Q: The target is a bacterial cupin type-2 domain-containing protein, with this sequence: MPFKIVRWDQSIPPTPSELQTQLIKEGLFPYDWSNAPGDTYAPHVHDYDKVVVVVSGSITWVLPETNQTIETQAGDRIELPRGTWHAAEVGAQGVKCLEGHIV

The starting minibinder is: DSDDYKAVIKMEEFEKGDFRIIIYYLEDEKGNILDKKVIIVADKKTGKIYRFRATLDELDDKLKNLPEDGEEIHPA

Predicted complex (target, then binder):
Amino acid sequence: MPFKIVRWDQSIPPTPSELQTQLIKEGLFPYDWSNAPGDTYAPHVHDYDKVVVVVSGSITWVLPETNQTIETQAGDRIELPRGTWHAAEVGAQGVKCLEGHIV
Amino acid sequence: DSDDYKAVIKMEEFEKGDFRIIIYYLEDEKGNILDKKVIIVADKKTGKIYRFRATLDELDDKLKNLPEDGEEIHPA
């Protein structure tokens, strides 16, 4: 799985059910999580591929190996291959996400 | 594991004690419901999340044996 960002490009915001159904169709067994405004995830790495879809709010991904900083908001999707170092910073409105893994 | 099913046909979510539990029901190529589910457990006391394959009959035993019996997964 390559690194990829997929932006939401529709005028109607996504629904949680629509996003969950899409992830299930991809075989990703999603679970949800949320964070308060300003929460952070320190740089870390996983030995599995993951997909994160933003349901509401925003979260900014920081990729130190490539000096990328990428904000994602409702409907946006990040695909993080295993072995990719990443940190995250939660936006001013908090965030709710759906996440699935490929082991 | 990844080759024994073709589709997710049902999802259930409920609480049991301090756990929030999500169960994905799986169907094979012939349309049979597999006994082994994909189960995700969030421990509300610790904030830790676990994923494992199990039958419904095995669920209580798996819960007693976390973290050894589950793959710990992390938000973000």

A: All structures and outcomes here are computed predictions, with no experimental check.

Q: Briefly, what does Y24L in the binder do to binding?

A: It is predicted to impair it severely. Binder Tyr24, on the second strand, packs against target Ile24, Phe29 and Pro30 and hydrogen-bonds to the Pro30 backbone. With leucine, no reliable bound arrangement emerges. A shorter, branched side chain probably cannot cover this hydrophobic patch as a flat ring does. The starting design remains the current lead.

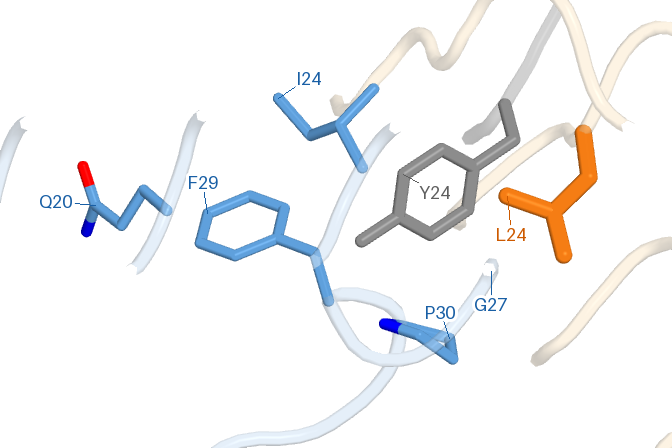
Y24L is shown near target Ile24, Phe29 and Pro30, with the old side chain gray, the new one orange and target residues blue. Throughout, dashed lines are the polar contacts of just the one model drawn; the description keeps to bonds found in a majority of the models.

Q: Is R20T with A76G expected to be affinity-enhancing or affinity-reducing?

A: Expected to be reducing, so neither is kept. Binder Arg20, on the second strand, forms a salt bridge with target Asp32, whereas threonine makes no lasting contact. At the binder's C-terminus, glycine keeps Ala76's backbone hydrogen bonds to target His44, Lys50, His86 and Glu99 but loses its packing against Trp33, Tyr41 and Trp61. Binder Glu71 also comes near the like-charged target Asp47. This step cannot separate these effects.

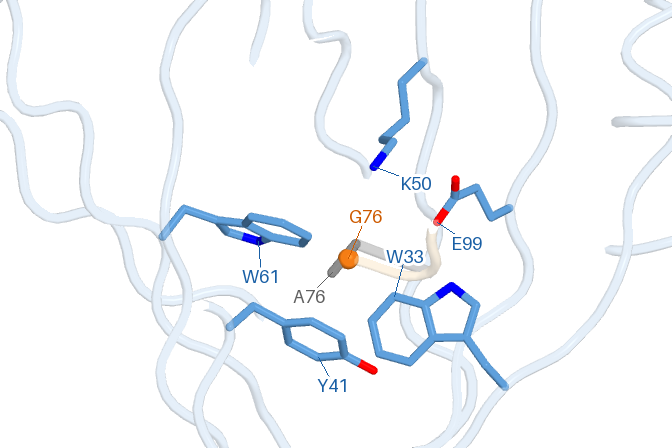
A76G is shown with target Trp33, Tyr41, Lys50, Trp61 and Glu99.

Q: Does I49M with H74P improve recognition of the target?

A: No, predicted recognition worsens, and the pair is dropped. On the binder's fourth strand, methionine packs against target Tyr31 as Ile49 does. In the binder's tail, His74 makes backbone hydrogen bonds to target Tyr31 and Lys50, which proline trades for packing against His46 and Tyr48. Proline lacks an amide hydrogen and restricts the backbone, so it may misalign the tail, though methionine could share the blame.

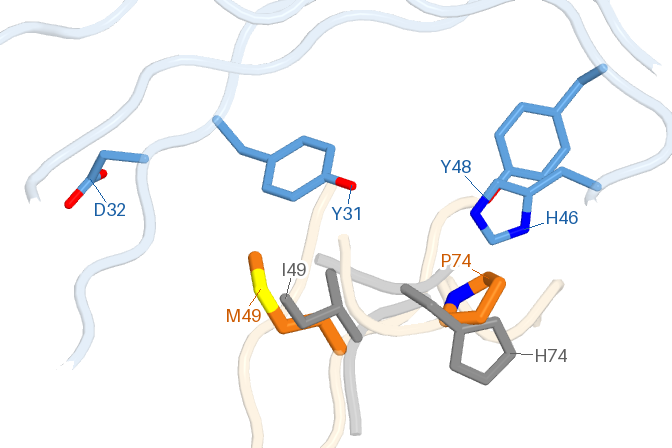
H74P and I49M are shown with target Tyr31, Asp32, His46 and Tyr48.

Q: Does R20H reduce binding to the target?

A: No, predicted binding holds, and the current lead stands. The shorter, mostly neutral histidine gives up the salt bridge to target Asp32 and makes no stable contact in its place. That bridge therefore seems dispensable, which casts suspicion on A76G in the earlier pair.

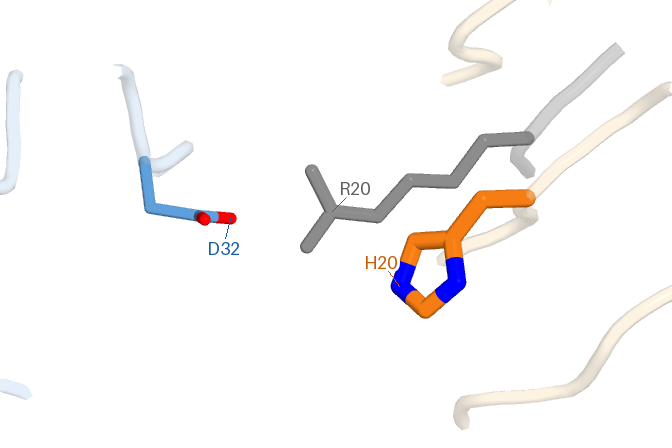
R20H is shown with target Asp32.

Q: Does K10G bring about stronger binding than that of the current lead?

A: No, modelled binding roughly matches it, and the substitution is not adopted. Neither lysine nor glycine at this position on the binder's first strand touches the target consistently. Glycine often destabilizes strands, but no cost shows here.

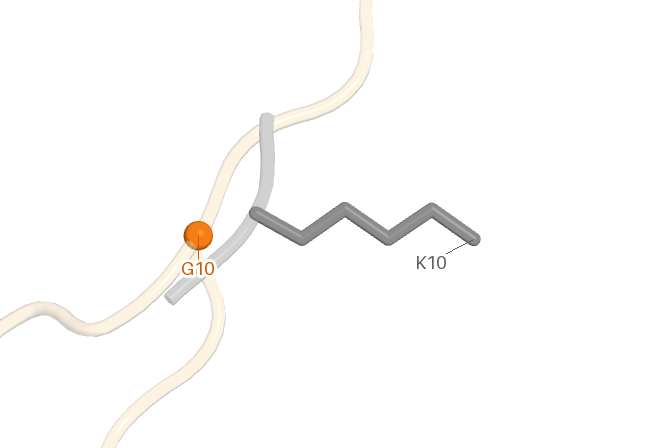
K10G is shown, with no target residue close enough to draw.

Q: Could D4R with V41A weaken the interaction?

A: Unlikely; the pair is predicted to strengthen it, and this design becomes the current lead. Binder position 4 lies in the N-terminal loop and position 41 on the third strand, and neither has a stable target contact before or after. Binder Arg20 gains a hydrogen bond to the backbone of target Asp32. The benefit may be indirect, through charge or the way the binder's sheet settles, and neither substitution can be credited alone.

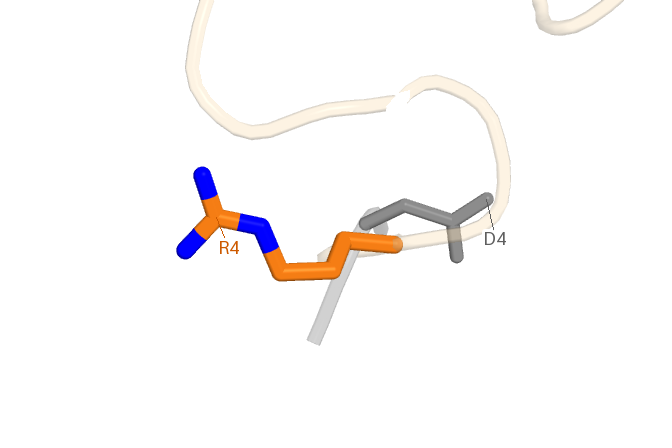
D4R is shown, with no target residue within drawing range.

Q: Briefly, what about K37N with G70A?

A: Essentially no effect on predicted binding, so both are left behind. Binder position 37, on the third strand, and position 70, in the tail loop, stay free of lasting target contacts. The new hydrogen bond from binder Arg20 to the target Asp32 backbone disappears without evident cost, so it is a doubtful explanation for the previous gain.

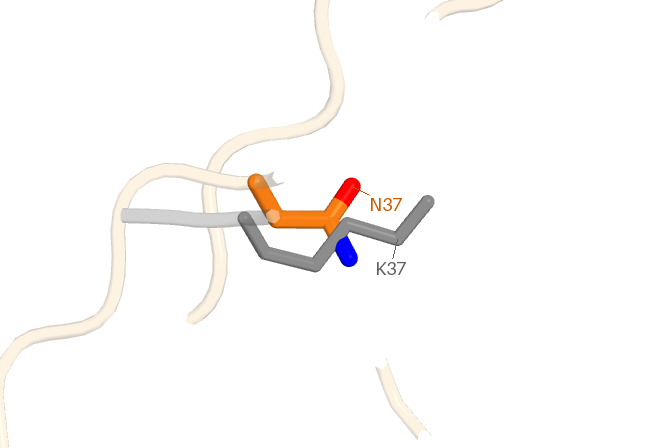
K37N is shown, with no target residue near enough to include.

Q: Is Y24V expected to enhance or reduce affinity?

A: Expected to reduce it sharply, and the current lead is unchanged. Binder Tyr24's contacts with target Ile24, Phe29 and Pro30 give way to a complex that cannot be modelled with confidence. Valine suits a strand well, but it is even smaller than leucine and presumably leaves much of the patch uncovered.

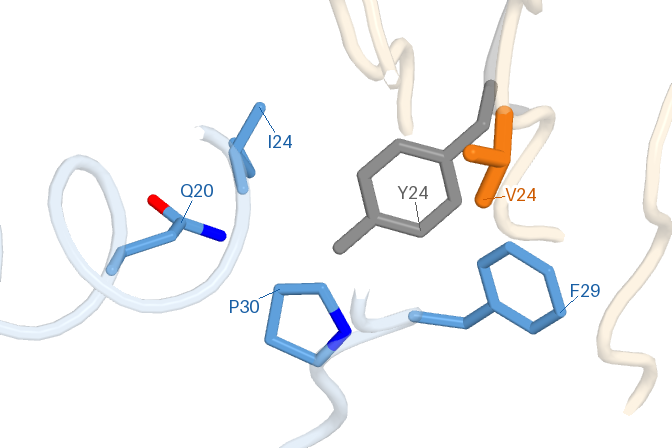
Y24V is shown with target Gln20, Ile24, Phe29 and Pro30.

Q: Does Y24M confer improved recognition?

A: No, predicted recognition becomes far worse, so tyrosine stays. Again the binder finds no dependable placement on the target. Methionine is long, flexible and hydrophobic, yet it does not stand in for tyrosine against target Ile24, Phe29 and Pro30. Hydrophobicity alone appears insufficient, and the broad, rigid shape of a ring may be what counts.

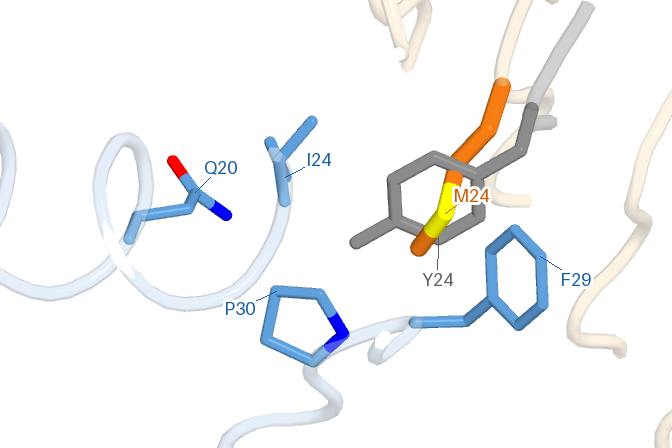
Y24M is shown beside target Gln20, Ile24, Phe29 and Pro30.

Q: Does E13R with R20K reduce binding?

A: No, computed binding stays about level, and the pair is not carried forward. Binder Glu13, on the first strand, sits close to the like-charged target Asp32. Arginine there forms a salt bridge with Asp32 and a hydrogen bond to target Gln20. Meanwhile, lysine at binder position 20 loses both of Arg20's links to Asp32. The bridge effectively changes hands, so the effects may cancel, or this charge pairing may simply matter little.

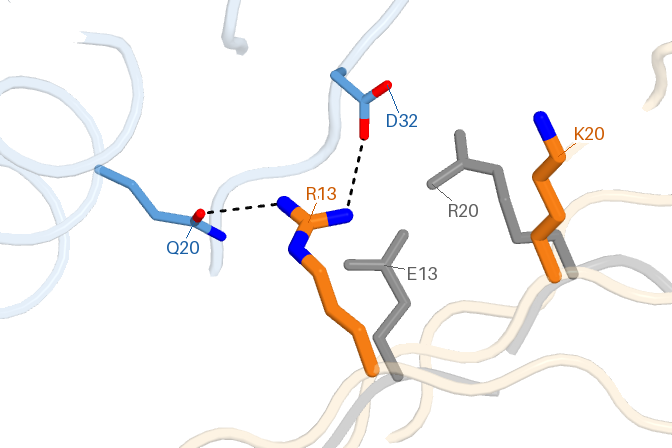
E13R and R20K are shown with target Gln20 and Asp32.

Q: Does Y24F give stronger binding than the current lead?

A: No, predicted binding is about equal, and tyrosine is retained. Phenylalanine preserves the packing against target Ile24, Phe29 and Pro30 but has no hydroxyl to bond with the Pro30 backbone. Elsewhere, binder Met11 picks up contact with target Gln20. Set beside leucine, valine and methionine, this suggests that the aromatic ring is essential and the hydroxyl optional.

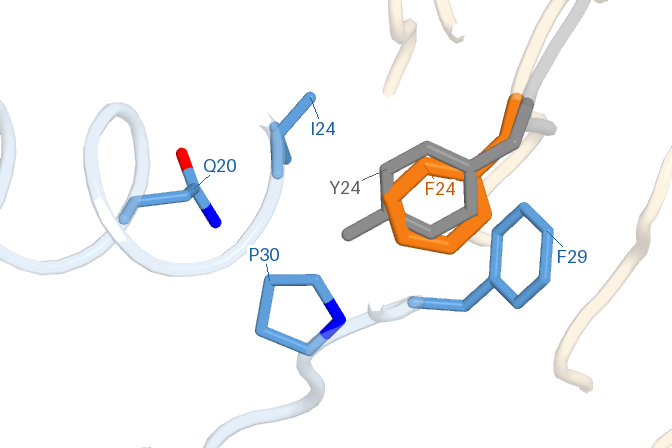
Y24F is shown among target Gln20, Ile24, Phe29 and Pro30.

Q: Could V8I with A76I weaken the interaction?

A: Yes, it likely does in the predictions, and both are discarded. On the binder's first strand, isoleucine keeps Val8's packing against target Ile24 and Phe29 and adds Gly27. At binder position 76, isoleucine gains packing on target His44 and a backbone hydrogen bond to His46, but loses the Trp61 packing and the bond to Glu99. Binder Pro75 also loses contact with target Tyr41. The larger terminal residue may sit poorly in a tight pocket, though V8I cannot be cleared.

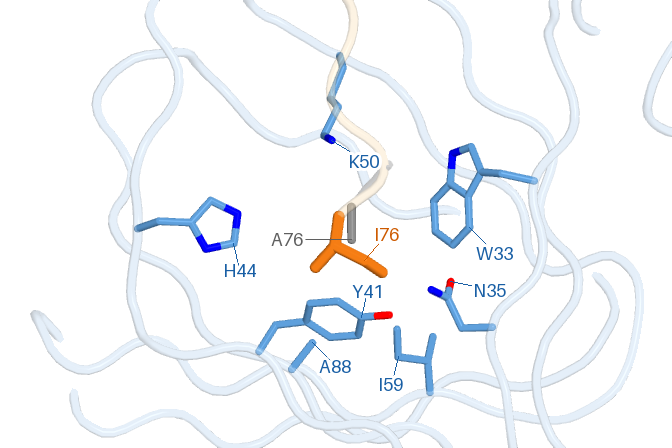
A76I is shown with nearby target residues including Trp33, Tyr41, His44 and Lys50.

Q: Briefly, how does V38L affect binding?

A: It is predicted to improve it, and it joins D4R and V41A in the current lead. Valine and leucine at this position on the binder's third strand both pack against target Phe29, but leucine reaches farther and may fit the ring more snugly.

Contacts shift elsewhere too. Hydrogen bonds appear from binder Tyr24 to target Gln20, from binder Arg51 to target His101, and from the binder His74 backbone to target Tyr31. Binder Arg20 loses its bond to the target Asp32 backbone, while binder Ile22 and Ile73 stop packing against target Tyr31 and His101, respectively. The gain may thus reflect a resettling of the whole interface.

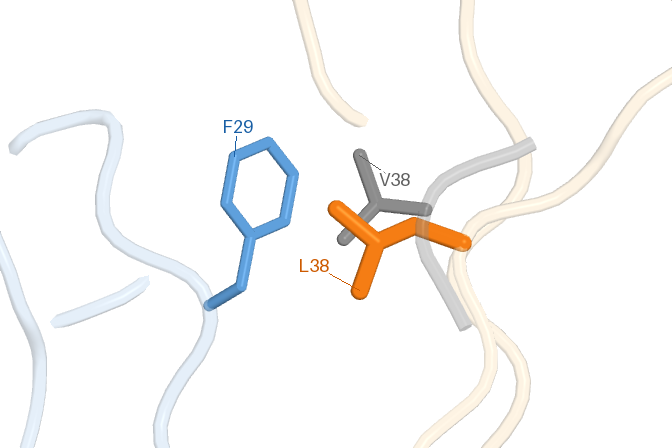
V38L is shown with target Phe29.

Q: Is I49V with A76G expected to enhance or reduce affinity?

A: Expected to reduce it greatly, so the current lead stays. Valine at binder position 49 still packs against target Tyr31. Glycine at binder position 76 keeps the backbone hydrogen bonds but again loses the packing against target Trp33, Tyr41 and Trp61. The hydrogen bonds gained with V38L also vanish. The missing methyl group is the likelier cause, although this pair does not isolate it.

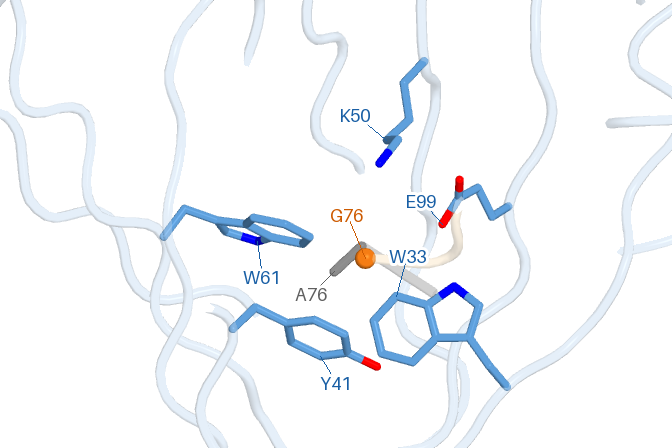
A76G is shown amid target Trp33, Tyr41, Lys50, Trp61 and Glu99.

Q: Does A76G alone improve recognition?

A: No, predicted recognition deteriorates badly, and alanine stays. The binder's terminal residue loses its packing against all three target aromatics and its hydrogen bond to Glu99, while keeping those to His44, Lys50 and His86. Binder Tyr24 also loses its bond to target Gln20. Glycine is therefore enough to cause a large modelled loss. Alanine's methyl probably fills a small aromatic pocket and steadies the backbone among its polar partners.

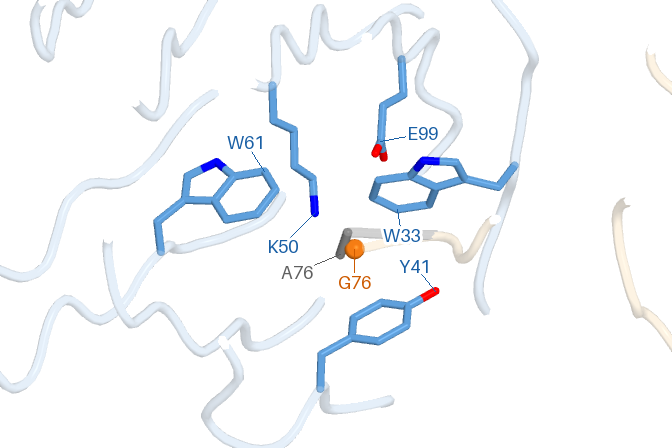
The single substitution A76G is shown with target Trp33, Tyr41, Lys50, Trp61 and Glu99.

Q: Does K6F reduce binding?

A: Yes, it is predicted to reduce it, and lysine is retained. Neither residue at this position on the binder's first strand makes a consistent target contact, so the contacts do not explain the loss.

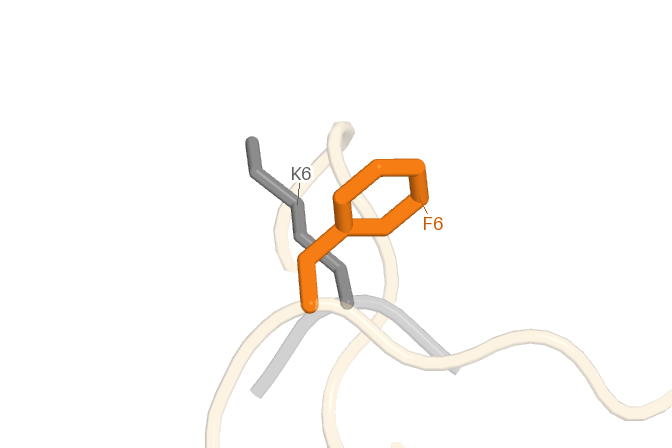
K6F is shown, with no target residue close enough to appear.

Q: Which design is best overall?

A: The one carrying D4R, V38L and V41A, which is predicted to bind better than the starting design and has a confidently modelled interface. Its sequence is: DSDRYKAVIKMEEFEKGDFRIIIYYLEDEKGNILDKKLIIAADKKTGKIYRFRATLDELDDKLKNLPEDGEEIHPA

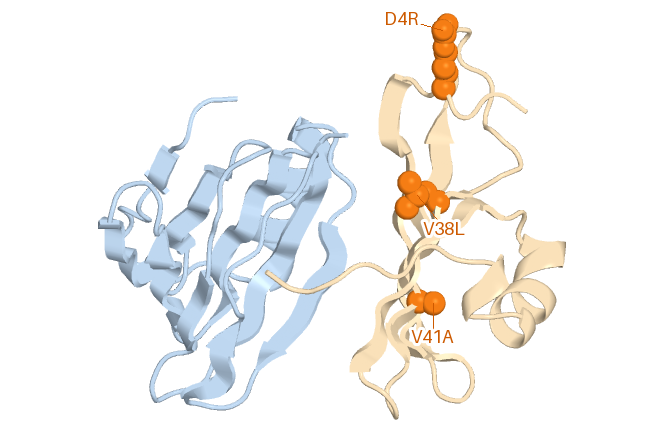
The whole final complex is shown with the target pale blue, the binder pale orange and the side chains that differ from the start as orange spheres.

Q: What does this target want from a binder?

A: The predictions favor two anchors. One is an aromatic ring at binder position 24, tyrosine or phenylalanine, lying against target Ile24, Phe29 and Pro30. Binder Tyr5, Val8, Leu26 and position 38 complete the hydrophobic cover around target Phe29, with leucine preferred over valine at 38.

The other is the binder's C-terminal tail. Ala76 sets its methyl among target Trp33, Tyr41 and Trp61 while its backbone bonds to His44, Lys50, His86 and Glu99, and binder Pro75 packs alongside. Between the anchors, binder Ile40, Ile49 and Ile73 rest against target Tyr31. Charge pairing with target Asp32 appears negotiable.

The predictions argue most strongly against an aliphatic residue at binder position 24 and glycine at 76, and also against phenylalanine at 6. Isoleucine at 76 and proline at 74 look unfavorable too, though each appears only alongside another substitution.